# Design review: an antibody Fv against a bacterial HEAT repeat protein

The target was a bacterial HEAT repeat domain-containing protein.

Target sequence: MLGQLLNSLDDPKVAIGILAALNEPSLSERVTAVAGAAGRAPADVIASTVRGFLDTASDDHWLQLVGIMNRAEDPGLSAVRAILNKALPEQAP

Starting Fv, numbered sequentially along each chain: VH: EVQLVESGGGLVKPGGSLKLSCAASGFDFDDDFLSWVRQSPEKRLEWVATIPNIGDKHYYPDSVKGRFTISRDNAKNTLYLQMSSLRSDDTAIYYCTRGELDSPGILYWGQGTILTVSS VL: DIVVTQSPKFMSTSAGDRVSITCKARQDGDFNHNWYQQKPGQSPKLLIYRASNRYTGVPDRFTGSGSGTDFTLTISSVQSEDVADYFCQQFNPLLMTFGAGTKLELK

Predicted complex (target, then binder):
């Protein structure tokens, strides 16, 4: 499942669909802000952020992530939401 | 259609080493978490290793950490458990297991291979 | 780390009886509470996941309940094919802990 998720994020349509499905406006704004500042598409920000987190995640972070996915109705979306919330810069107040 | 077939069990003296194999079919081997779970002669179940489908980390309980190594060969659809410094309390049936992150538990178990550690 | 205490170890009952098996475990958000059945000569099979959900094909007489640290598997009317070992579990694919098991027999 995580391998399928990562492979699917290479498809910009999937990544954009995830952005819409997050249902968390502050998180969507954070993705968009990071993308704008870097001159990148939001889909690329999502994919690179997820890959970067998984490459460096601690054992505790992996356990938490898998636990979130295991109890979610949509494991892939829940994983992306959790990673983006953790790894993206917070917006200034 | 999912099949997990363990092999490589046998009789080993304390301090010895043994490598177990699990031939997998009927699923995308690259997409799932694979684990080894053992069952003692007293019927107690103990998880001993997990290899996720992503990342380079492998997971073990303290009871086997440093002695057991889980690995996989995706070209052969085969999961391995390299065991060293074996002790008599490692005697068990070793099950190859498959779980999915969107599944709530272990859905697929092999039939097991028997390891006996005895003088 | 995680301690899972299951009781009883043995249960001898009559067909048609209601029986209960208990499992005490540490609850946190990273783990599910599961139950497995292992019939003689077979590998374990998932019965109940996330404390109370029956897996596909599991008869209605099997009911899981509980939350927090206390969980119960109830068989409302024991059948002869229910003779098996039963195991509770704190489940995360990266860290799993099983109860010691309960052997169910018919008189």
């Amino acid at each position: 499942m995580l391998g399928q998720l990562l492979n699917s994020l290479d498809d910009p349509k999937v990544a954009i669909g995830i952005l819409a499905a997050l249902n968390e406006p502050s998180l969507s704004e954070r993705v968009t802000a990071v993308a704008g500042a870097a001159g990148r598409a939001p889909a690329d920000v999502i994919a690179s952020t997820v890959r970067g987190f998984l490459d460096t995640a601690s054992d505790d972070h992996w356990l938490q992530l898998v636990g979130i996915m295991n109890r979610a109705e949509d494991p892939g979306l829940s994983a992306v939401r959790a990673i983006l919330n953790k790894a993206l810069p917070e917006q200034a107040p | 259609e999912v099949q997990l077939v363990e092999s490589g069990g046998g009789l080993v003296k304390p301090g010895g080493s043994l490598k177990l194999s699990c031939a997998a079919s009927g699923f995308d081997f690259d997409d799932d978490f694979l684990s080894w779970v053992r069952q003692s002669p007293e019927k107690r179940l103990e998880w001993v290793a997990t290899i996720p489908n992503i990342g380079d980390k492998h997971y073990y309980p303290d009871s086997v950490k440093g002695r057991f190594t889980i690995s996989r060969d995706n070209a052969k659809n085969t999961l391995y458990l390299q065991m060293s410094s074996l002790r008599s309390d490692d005697t068990a049936i070793y099950y190859c297991t498959r779980g999915e992150l969107d599944s709530p538990g272990i859905l697929y178990w092999g039939q097991g291979t028997i390891l006996t550690v005895s003088s | 780390d995680i301690v899972v205490t299951q009781s009883p170890k043995f249960m001898s009952t009559s067909a048609g009886d209601r029986v209960s098996i208990t499992c005490k475990a540490r609850q946190d958000g990273d783990f599910n509470h599961n139950w497995y059945q292992q019939k003689p000569g077979q590998s374990p099979k998932l019965l109940i996941y996330r404390a109370s959900n029956r897996y596909t094909g599991v008869p209605d007489r099997f009911t899981g309940s509980g939350s927090g640290t206390d969980f119960t598997l109830t068989i409302s009317s024991v059948q002869s094919e229910d003779v098996a070992d039963y195991f509770c579990q704190q489940f995360n694919p990266l860290l799993m802990t099983f109860g010691a098991g309960t052997k169910l027999e018919l008189k």

All structures and binding outcomes were predicted from modeled complexes, not measured.

## 1. Heavy P52R and heavy P104I

In the starting template, heavy P52 in CDR-H2 had no consistent target contact, and heavy P104 in CDR-H3 grazed target N70. The mutant with P52R and P104I was predicted to bind less avidly than the template and was dropped. It could not be placed reliably on the target, and the pairing left unclear which mutation was responsible.

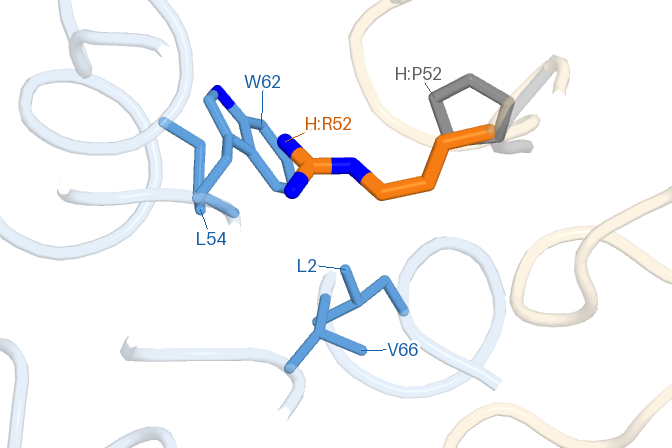
Heavy P52R, overlaid on the template's pose, with the old side chain gray, the new one orange, and target L2, L54, W62 and V66 blue. In every panel, a dashed line is a polar contact in that particular model; the text follows the consensus of the predictions, so the two can differ.

## 2. Light F91H and light P93N

In CDR-L3, light F91 rested against target N70 and light P93 against target V66. Together, F91H and P93N worsened predicted binding, so the template stood. No dependable binding geometry emerged. More polar side chains may have suited these packing sites poorly, or losing the proline may have loosened the loop.

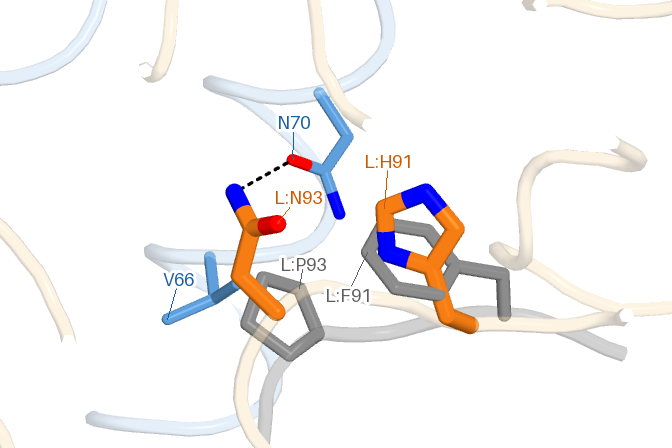
Light F91H and P93N with target V66 and N70.

## 3. Heavy P104I

Heavy P104I was next made alone, replacing the proline that brushed target N70. Modeled association was disfavored relative to the template, which was retained. The mutant had no reliable pose. Since the proline offered so little contact, its likelier role was to shape CDR-H3.

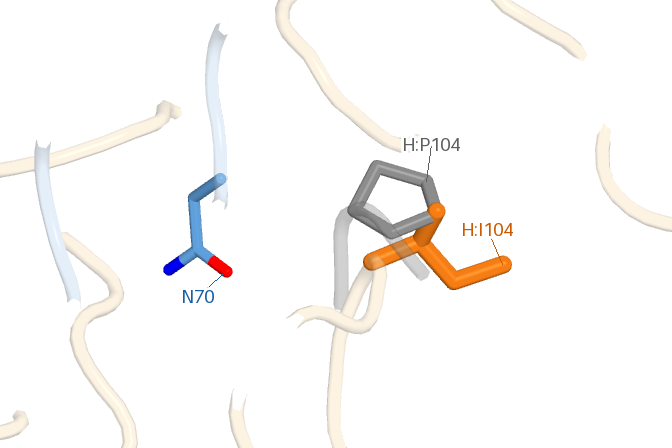
Heavy P104I with target N70.

## 4. Heavy G55N

Heavy G55N added a side chain to CDR-H2 where glycine had only skimmed target W62. With it in place, the binder far outperformed the template in the predictions and became the new template.

Heavy N55 and heavy K57 both now lay against target W62, while heavy I54 lost contact with target L2. Fuller coverage of the broad tryptophan ring probably explained the gain, as a flat amide can pack well against an aromatic surface.

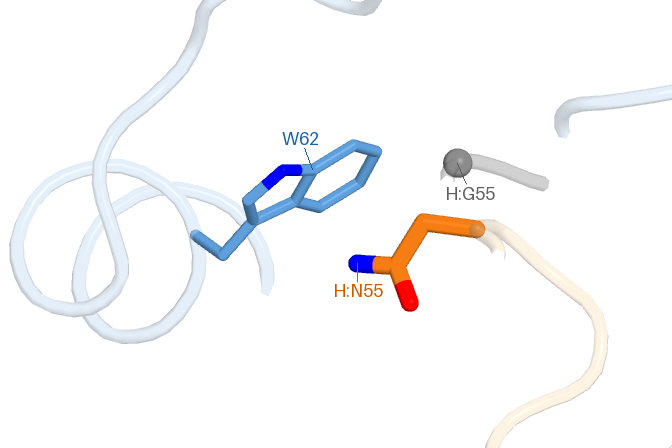
Heavy G55N with target W62.

## 5. Heavy L101I and light D30Y

Heavy L101 in CDR-H3 touched target V66 and M69 and hydrogen-bonded through its backbone to target N70. Light D30 in CDR-L1 leaned on target Q64. Introduced together, heavy L101I and light D30Y were a predicted improvement for binding, and both were carried forward.

Heavy I101 kept the leucine's contacts and also reached target P75. Light Y30 stayed against target Q64 and added a hydrogen bond to it. Either a closer hydrophobic fit or the new polar contact could have helped, but the effects were not separated.

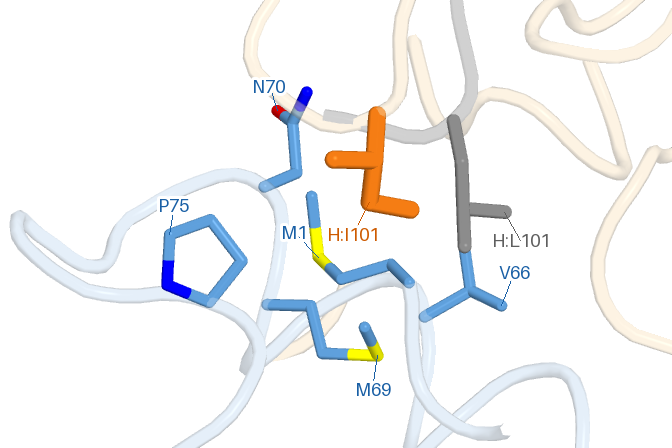
Heavy L101I with target M1, V66, M69, N70 and P75.

## 6. Heavy S103N

Heavy S103N enlarged a CDR-H3 residue whose backbone hydrogen-bonded to target N70. Predicted binding trailed far behind that of the template, and the mutation was discarded.

Heavy N103 made no lasting contact, and target N70 also lost its hydrogen bonds with heavy I101, light N32 and light R50. The larger side chain probably displaced the loop, disrupting a network shared by both chains.

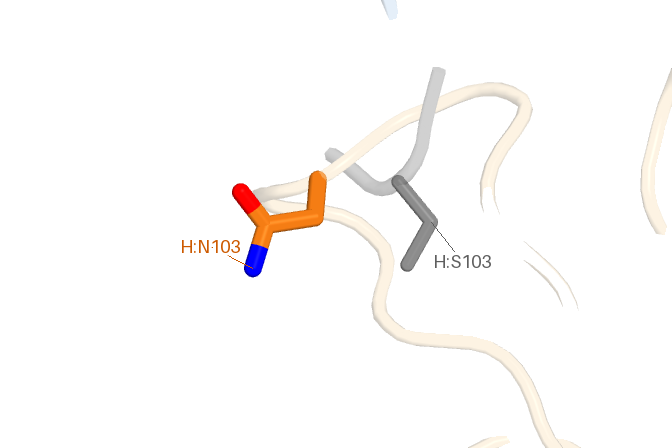
Heavy S103N, with no target residue near enough to draw.

## 7. Light N92M

Light N92 in CDR-L3 sat against target L63 and hydrogen-bonded to its backbone. The N92M mutant was expected to bind far less avidly than the template and was set aside. Its position on the target was uncertain. Methionine might seem a natural partner for leucine, but its side chain cannot replace the amide's hydrogen bond, which was a likely cause.

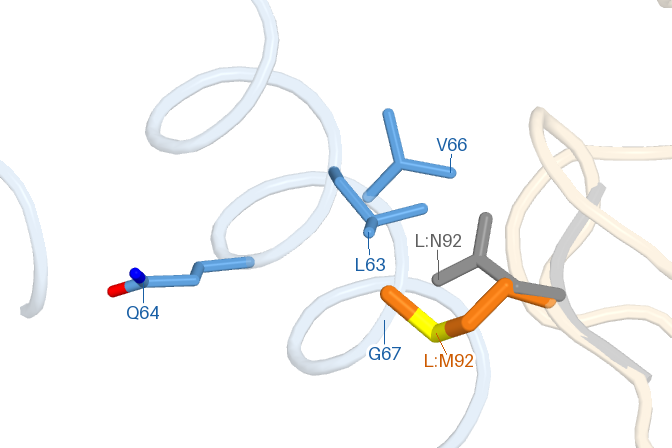
Light N92M, overlaid on the template's pose, with target L63, Q64, V66 and G67.

## 8. Light Y30G and light L94F

Light Y30 packed against and hydrogen-bonded to target Q64, while light L94 in CDR-L3 nestled among target W62, L63 and V66. Combining Y30G and L94F sharply worsened computed binding, and neither was kept.

No trustworthy pose was available to inspect. Glycine removed a contacting side chain, and phenylalanine may have crowded the hydrophobic patch; either or both could have been responsible.

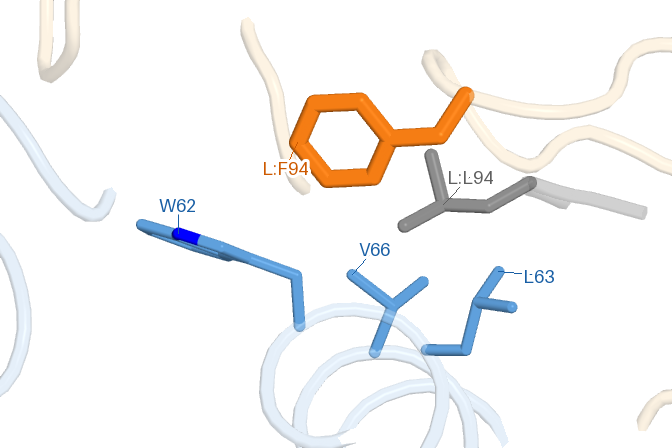
Light L94F with target W62, L63 and V66.

## 9. Light G29I

Light G29I replaced a CDR-L1 glycine whose backbone hydrogen-bonded to target R71. Predicted association was strongly disfavored relative to the template, which stayed unchanged. The mutant lacked a well-defined pose. A beta-branched residue may have been unable to adopt the backbone shape that glycine allowed.

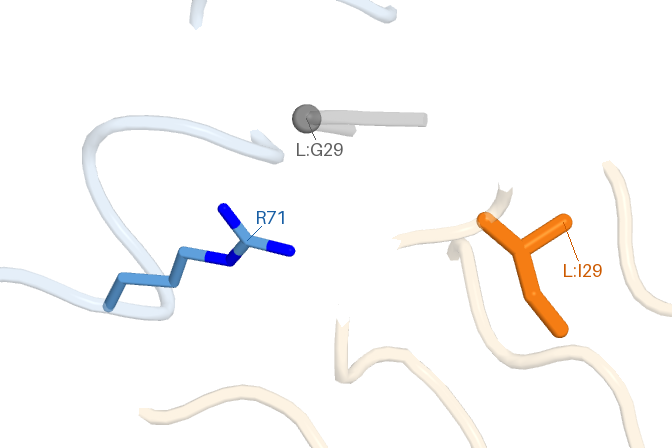
Light G29I, overlaid on the template's pose, with target R71.

## 10. Heavy Y59P

Heavy Y59 in CDR-H2 made only glancing contact with target D59 and W62. With Y59P in place, the modeled binder underperformed the template and was dropped. Heavy P59 had no persistent target contact. So little contact was lost that the cost more plausibly came from proline distorting the strand supporting the loop.

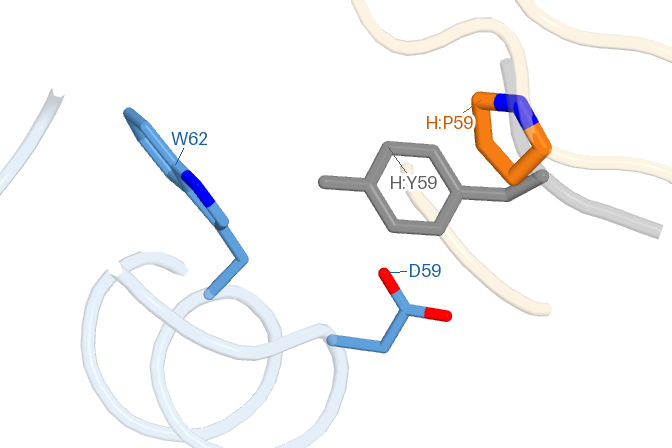
Heavy Y59P with target D59 and W62.

## 11. Heavy F33I

Heavy F33 in CDR-H1 rested on target V66. Introduced into the template, F33I was a predicted improvement for binding and was adopted. Heavy I33 made no consistent contact with the target, so the contacts did not explain the gain.

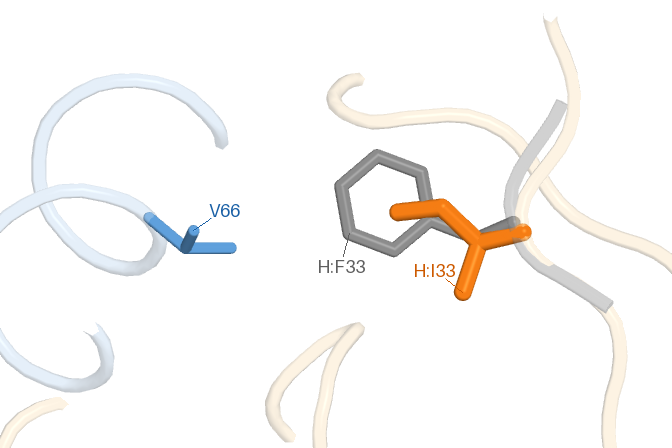
Heavy F33I with target V66.

## 12. Heavy P52R

Heavy P52R was tried alone, at a position that still had no regular target contact. Computed binding trailed that of the template, so the proline stayed.

Heavy R52 lay against target W62, but heavy N55 and K57 lost their packing there. Heavy N55 instead hydrogen-bonded to the backbone of target L54, while heavy I101 reached target L2 and heavy D102 reached target M1. These additions apparently did not make up for disturbing CDR-H2 around the tryptophan.

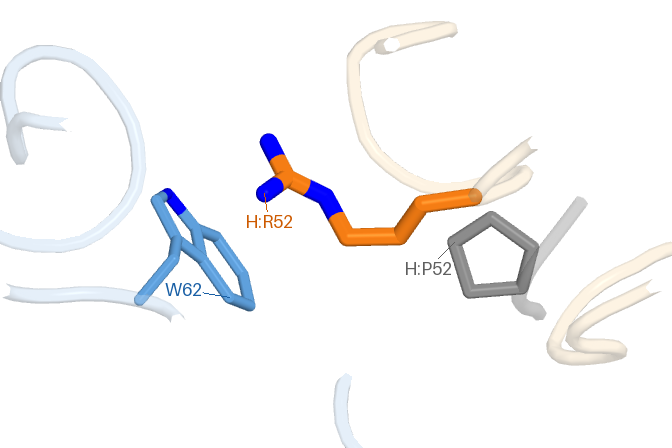
Heavy P52R with target W62.

## 13. Heavy D102E

Heavy D102 in CDR-H3 lightly touched target N70. The D102E mutant was predicted to bind less avidly than the template and was not kept.

Heavy E102 merely grazed target M1 and P75. The heavy E100 backbone gained a hydrogen bond to target N70, but heavy S103 lost its own, and heavy I101 came away from target V66. With the charge unchanged, the extra length had probably shifted the loop.

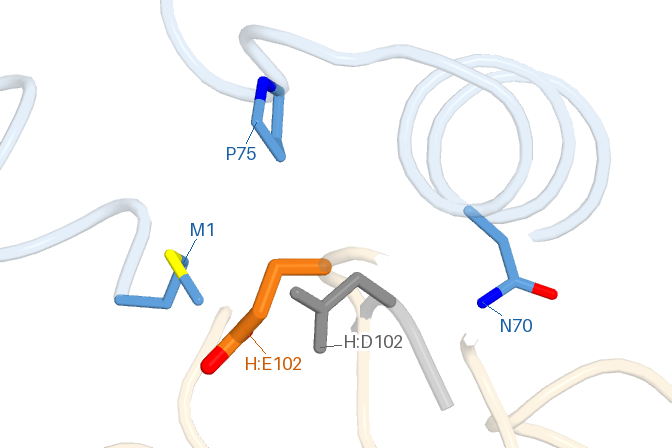
Heavy D102E with target M1, N70 and P75.

## 14. Heavy I101F

Heavy I101 contacted target V66 and M69, with its backbone bonded to target N70. The I101F mutation worsened modeled binding, and isoleucine was retained. Heavy F101 preserved those interactions and added target M1, so the contacts alone gave no explanation. The rigid ring may have fitted less comfortably than an aliphatic side chain.

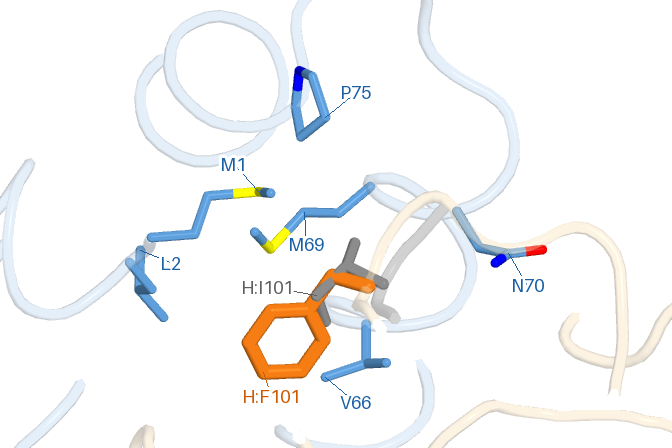
Heavy I101F with target M1, L2, V66, M69, N70 and P75.

## 15. Light Y30N

Light Y30 still lay against target Q64, though without its earlier hydrogen bond. Predicted binding by the Y30N mutant resembled that of the template, which was left as it was. Light N30 touched target L63 and Q64, and light N32 gained packing against target R71. The aromatic ring therefore seemed dispensable.

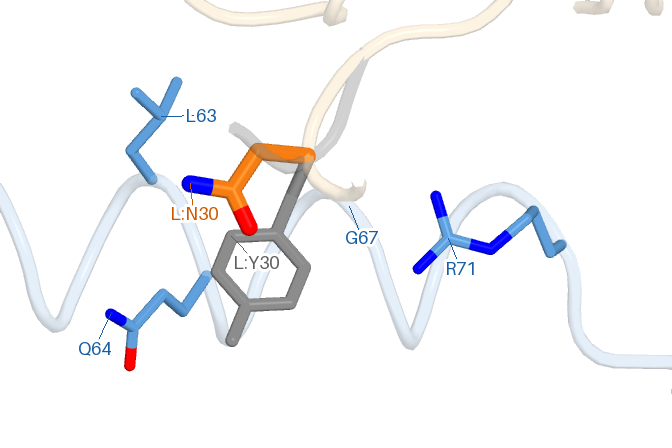
Light Y30N with target L63, Q64, G67 and R71.

## The best design and what the predictions favored

The best design carried heavy F33I, G55N and L101I with light D30Y. It was predicted to bind far better than the starting Fv, with moderate confidence in the modeled interface.

Final Fv: VH: EVQLVESGGGLVKPGGSLKLSCAASGFDFDDDILSWVRQSPEKRLEWVATIPNINDKHYYPDSVKGRFTISRDNAKNTLYLQMSSLRSDDTAIYYCTRGEIDSPGILYWGQGTILTVSS VL: DIVVTQSPKFMSTSAGDRVSITCKARQDGYFNHNWYQQKPGQSPKLLIYRASNRYTGVPDRFTGSGSGTDFTLTISSVQSEDVADYFCQQFNPLLMTFGAGTKLELK

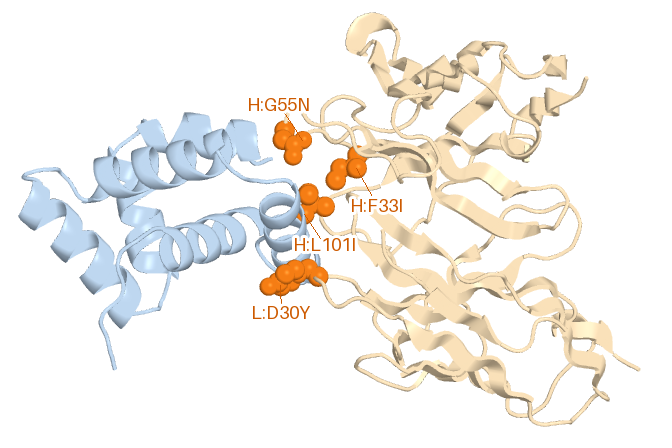
The final complex, with the target pale blue, the binder pale orange and the side chains changed from the start as orange spheres.

The predictions favored close coverage of the target's helical surface at W62, L63, V66 and M69. Heavy I54, N55 and K57 gathered around target W62, with the lysine also forming a salt bridge to target D59. Asparagine at heavy 55 gave the clearest isolated gain. Aliphatic residues at heavy 101 and light 94 and 95, together with light F31 and P93, covered the rest of the patch. Heavy 33 preferred isoleucine to phenylalanine, while light 30 accepted tyrosine or asparagine.

They also favored intact polar anchors. Target N70 was held by the backbones of heavy I101 and S103 and by light N32 and R50. CDR-L1 hydrogen-bonded to target R71, and light N92 to the backbone of target L63.

The changes to avoid, according to the models, were larger side chains at heavy 101 to 103, methionine at light 92, and mutations likely to reshape the backbone: heavy P52R, Y59P and P104I, and light G29I. Light F91H with P93N, and light Y30G with L94F, were disfavored as pairs but never tested singly. Extra contacts did not help predicted binding when they came at the expense of the existing arrangement around target W62 and N70.